Client: My target is a PRC-barrel domain protein from Actinomycetes, or possibly one domain of it: MGYRERRVEMIARAAAPYLEPGEQIRTGFMTVTGSGIITVPAETIVVTDRAVLVVGRDGAQRLPRDVRFGKPSGIYHKFELDRTYKVHRQWFKEVVAADEALGASSTDDGPAAGPAAGEH

The starting design is a 90-residue minibinder: EDFISISFIYNIDGERLYVAPNIFIRNGKPYADIWIEFEESGKEVNLEVDIDGMTLKELMEKVYNIAKKAVKALKKGLSEEEIEEMLEKL

How does it sit?

Consultant: The binder's first strand pairs backbone to backbone with target I37 and T39, through S7 and S5. Its other strands meet target I75 and H88 to Q90, plus helical Y3, R6 and K93. Every structure and binding outcome here is computed, not measured.

Client: Round 1 makes I9V and K43D. Binder I9, in strand 1, rests against target I75; K43 has no lasting contact. Does predicted binding rise?

Consultant: No, it stays about flat, so the start remains. The shorter valine only grazes I75.

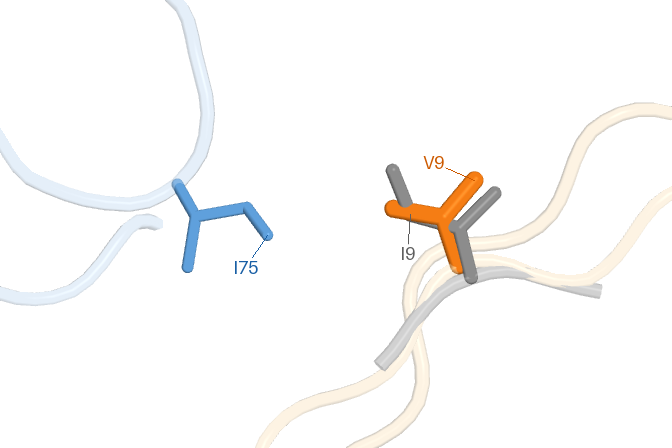
I9V beside target I75, with the old side chain gray, the new one orange and target residues blue. Each close-up shows one of several predicted models, with close polar atoms joined by dashes; the discussion ignores those that don't recur across predictions.

Client: Round 2 makes Y18I and E80R. Y18, in strand 2, lies against target I75 and R89; helical E80 has no stable contact. Should the binder stick better?

Consultant: No, predicted binding worsens. Isoleucine keeps both partners, but binder R80 approaches target R4. Charge repulsion or the missing aromatic ring could be responsible.

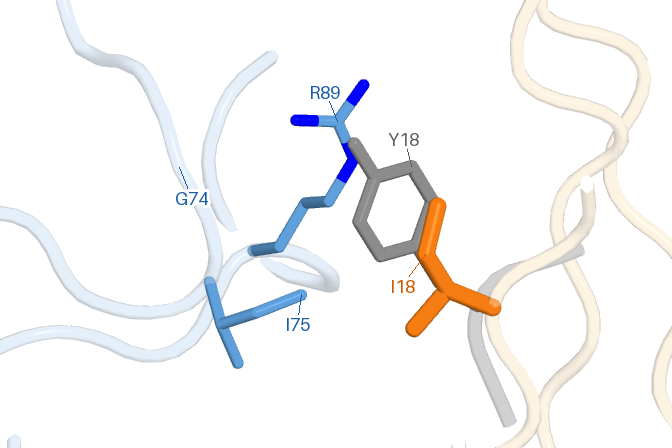
Y18I with target G74, I75 and R89.

Client: Round 3 is N46Q. In strand 4, N46 touches target Y3 and hydrogen-bonds to R6. Is predicted binding diminished?

Consultant: Yes. Glutamine still touches Y3, but the bond to R6 now involves backbone. The longer amide may fit less well.

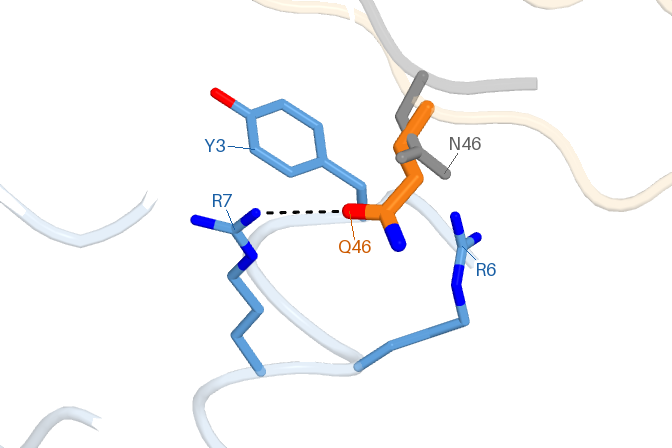
N46Q with target Y3, R6 and R7.

Client: Round 4 pairs I9V, beside target I75, with P30V, at a strand 3 position without steady contact. Is predicted binding preserved?

Consultant: Preserved and improved, making this the best design so far. V9 rests on I75, while V30 stays off the target. Valine generally suits strands better than proline, but P30V isn't tested alone.

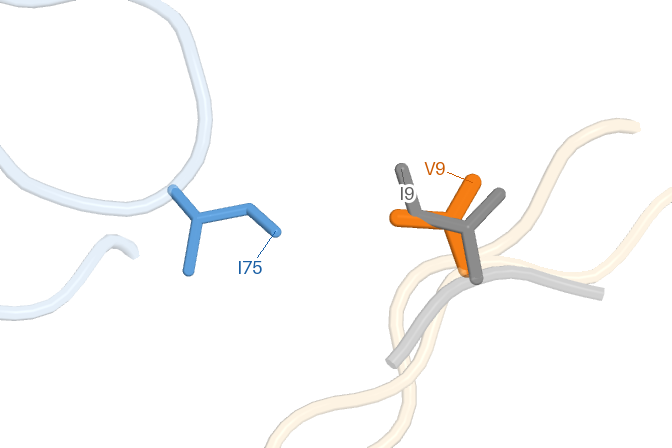
I9V next to target I75.

Client: Round 5 makes I4M and W35R. I4 brushes target I38, T39 and V40; W35, in strand 3, lies against target Y3, H88, R89 and Q90. Does predicted binding rise?

Consultant: No, it falls sharply. M4 settles on I38, while R35 retains only Q90 and nears positive target R7. Losing the broad ring plausibly hurts, though I4M may contribute.

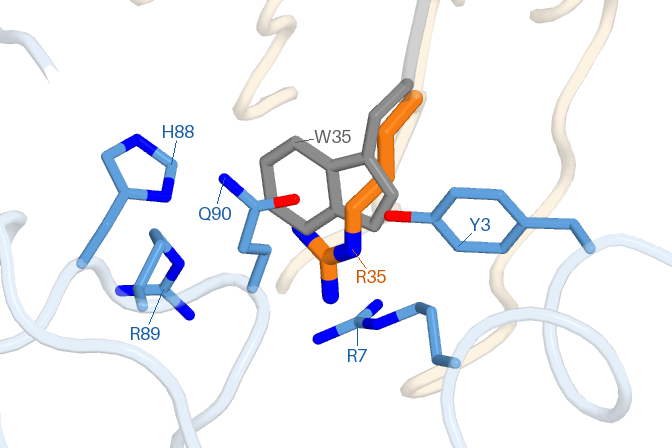
W35R with target Y3, R7, H88, R89 and Q90.

Client: Round 6 makes S5N and E44Q. S5 pairs with target T39; E44, in strand 4, forms salt bridges with target R4 and K93. Is the expected hold better?

Consultant: No, worse. The backbone pairing survives, but neutral Q44 loses both bridges, and binder S7 loses its bond to target Y76. Either substitution could matter.

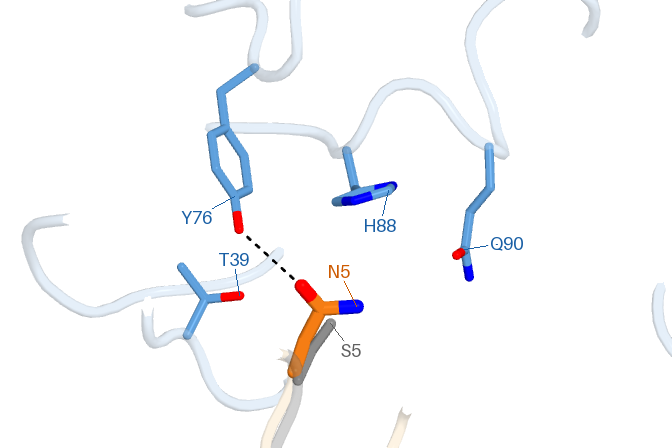
S5N with target T39, Y76, H88 and Q90.

Client: Round 7 makes N46M and L74Y. N46 contacts target Y3 and R6; helical L74 has no steady partner. Is predicted binding diminished?

Consultant: No, it is enhanced, and both are carried forward. M46 lies against target Y3, R4 and R7, and binder N22 gains hydrogen bonds to target Y3 and Q90, though some other contacts lapse. Methionine may suit the ring and the arginines' hydrocarbon stems. Y74 stays clear of the target, but its share is unknown.

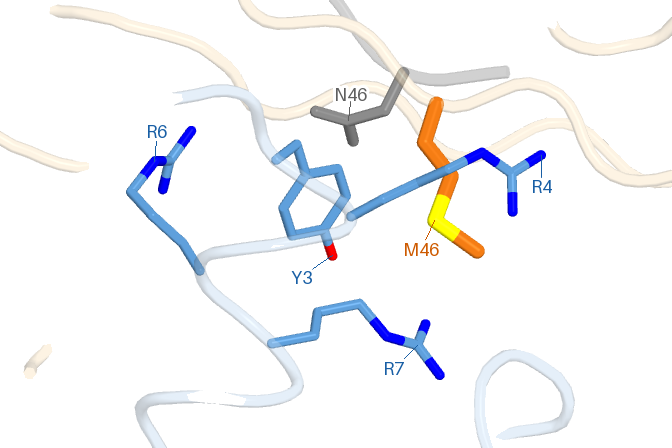
N46M with target Y3, R4, R6 and R7.

Client: Round 8 makes D33N and E44W. D33, in strand 3, touches target Y3 and salt-bridges R6. E44 salt-bridges target K93 and has a backbone hydrogen bond with R4. Is predicted binding preserved?

Consultant: Essentially, yes, but neither is kept. Both bridges vanish, while W44 spreads over target Y3, R4 and R7, perhaps compensating.

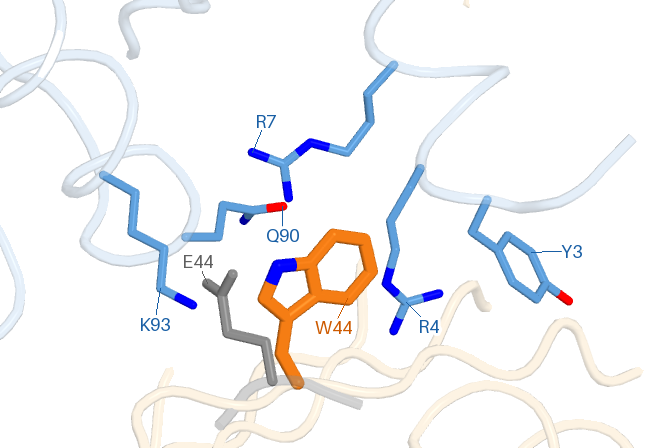
E44W with target Y3, R4, R7, Q90 and K93.

Client: Round 9 is K76A, at a helix position lacking steady contact. Does predicted binding rise?

Consultant: No, it stays level, and the substitution is dropped. Alanine makes no contact either; a salt bridge appears between binder D2 and target R57 without evident benefit.

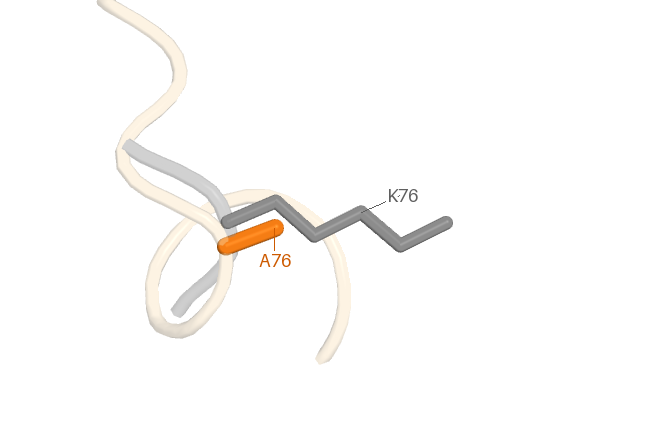
K76A, with no target residue close enough to draw.

Client: Round 10 makes D2N and E44K. Loop residue D2 skims target P41; E44 engages target R4 and K93. Should it stick better?

Consultant: No, predicted binding worsens. N2 still skims P41, and K44 keeps the backbone bond to R4 but loses K93. A positive charge probably suits this basic patch poorly, although it isn't tested alone.

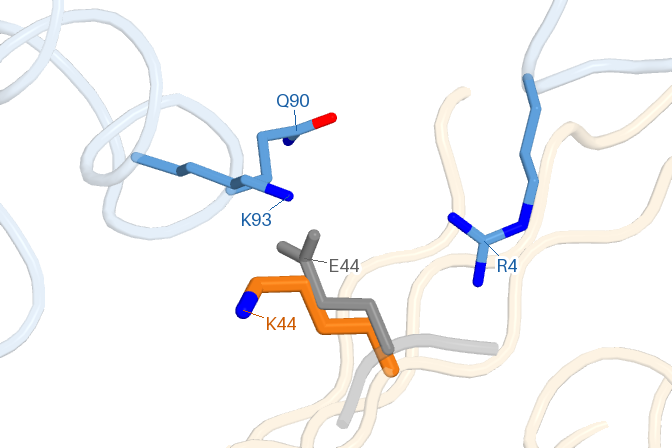
E44K with target R4, Q90 and K93.

Client: Round 11 makes W35S and L47I. W35 covers target H88, R89 and Q90; L47, in strand 4, grazes target Y3. Is predicted binding diminished?

Consultant: Yes, greatly. I47 still grazes Y3, while S35 hardly reaches Y3 and Q90. Serine seems too small to replace the ring, though L47I could contribute.

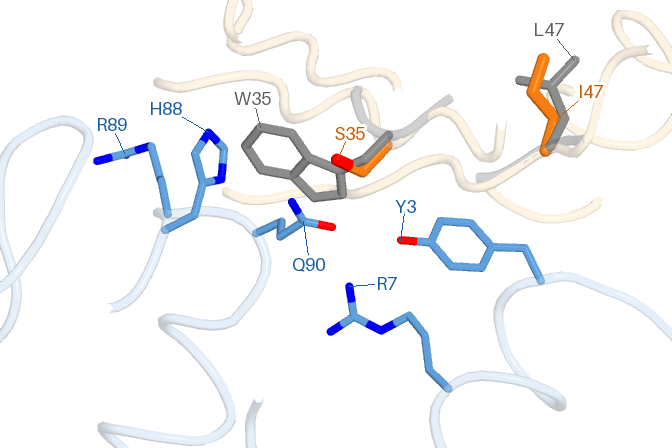
W35S and L47I with target Y3, R7, H88, R89 and Q90.

Client: Round 12 is E48D. In strand 4, E48 salt-bridges target R6. Is predicted binding preserved?

Consultant: Essentially, yes, and E48 stays. Aspartate keeps the bridge and nestles against R6, so either length of acid seems to serve.

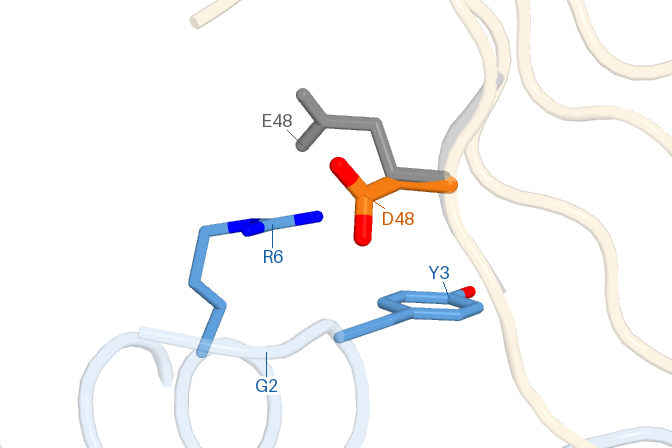
E48D with target G2, Y3 and R6.

Client: Round 13 is M46E. M46 rests on target Y3, R4 and R7. Does predicted binding rise?

Consultant: No, it falls steeply. Glutamate retains only Y3, and binder N22 and D33 lose their Y3 contacts. Despite the nearby arginines, this spot apparently prefers nonpolar packing to negative charge.

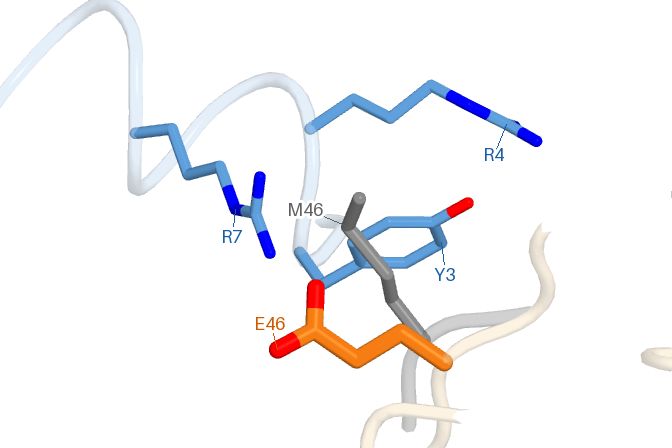
M46E with target Y3, R4 and R7.

Client: Round 14 makes Y31F in strand 3 and I66L in helix 1, neither in steady contact with the target. Is the expected hold better?

Consultant: No, it stays roughly where it was, and neither is kept. Both conservative replacements remain outside the interface.

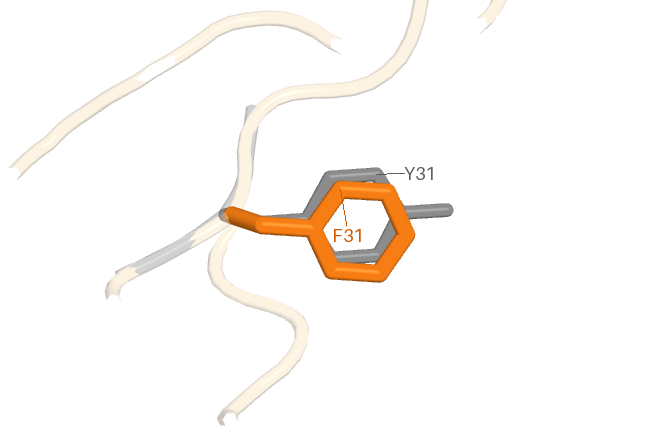
Y31F, with no target residue near enough to draw.

Client: Round 15 is I34L. In strand 3, I34 only brushes target Y3. Is predicted binding diminished?

Consultant: No, it is enhanced, giving a new best design so far. Leucine brushes Y3 just as lightly, so the contacts don't explain the gain.

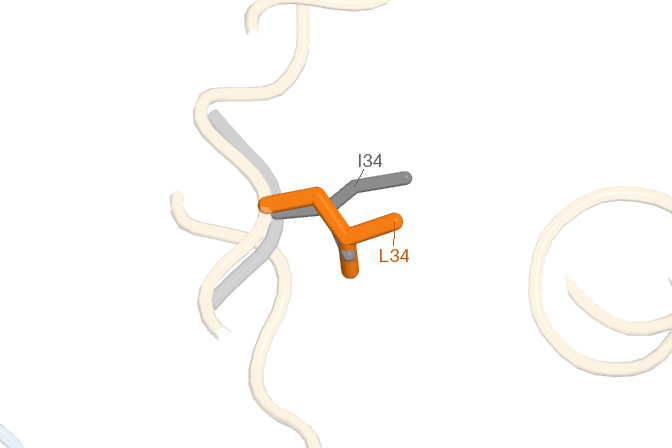
I34L, with no target residue close enough to show.

Client: Round 16 makes I4L and D33I. I4 skims target I38 to V40; D33 touches target Y3 and salt-bridges R6. Is predicted binding preserved?

Consultant: No, it is much reduced. L4 leans on I38; I33 keeps Y3 but loses the bridge. Round 8 tolerates losing that bridge, so a branched, nonpolar residue at 33, or the change at 4, may be the trouble.

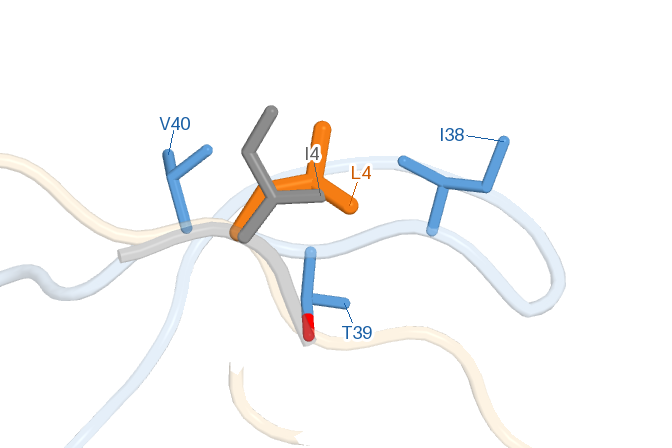
I4L with target I38, T39 and V40.

Client: Round 17 makes Y18M and V45N. Y18 lies against target I75 and R89; V45, in strand 4, grazes target R4. Does predicted binding rise?

Consultant: No, it falls sharply. M18 keeps both partners and N45 grazes target Y3, but binder S7 loses its bonds to target I37 and Y76. Either substitution might disturb the strand pairing.

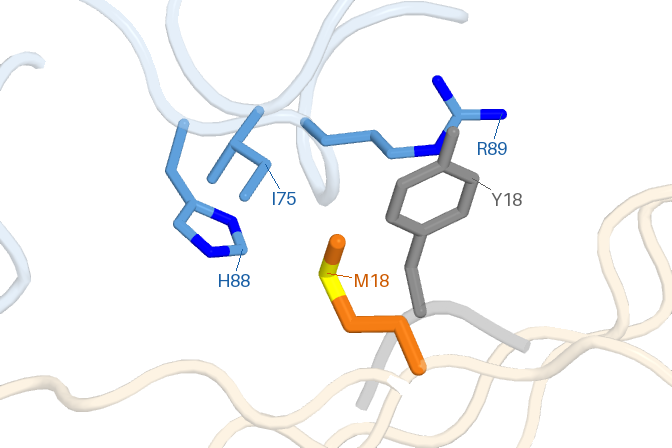
Y18M with target I75, H88 and R89.

Client: Which design is best overall?

Consultant: The round 15 design, carrying I9V, P30V, I34L, N46M and L74Y. It is predicted to bind far better than the start, with a confidently modelled interface: EDFISISFVYNIDGERLYVAPNIFIRNGKVYADLWIEFEESGKEVMLEVDIDGMTLKELMEKVYNIAKKAVKAYKKGLSEEEIEEMLEKL

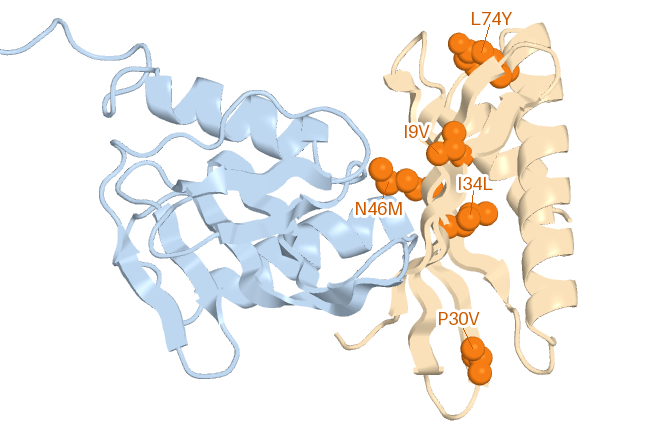
The final complex, target pale blue and binder pale orange, with side chains that differ from the start as orange spheres.

Client: What does this target want from a binder?

Consultant: The predictions favor a strand paired with target I37 and T39, with binder S7 also bonding to target Y76 and H88. They favor aromatics: binder W35 over target H88 to Q90, Y18 against I75 and R89, and F3 on M30 and P41, though F3 is never varied. Methionine at binder 46 suits target Y3, R4 and R7, and leucine is preferred at 34.

Around these, binder acids meet target bases: D33 and E48 with R6, E37 with R89, E44 with K93, and E84 with R4. Some bridges appear replaceable by packing.

The predictions argue against glutamate or glutamine at binder 46. More tentatively, since those substitutions come in pairs, avoid replacing binder I4, Y18 or W35, placing isoleucine at 33, or adding positive charge at 35, 44 or 80, near the target's arginines.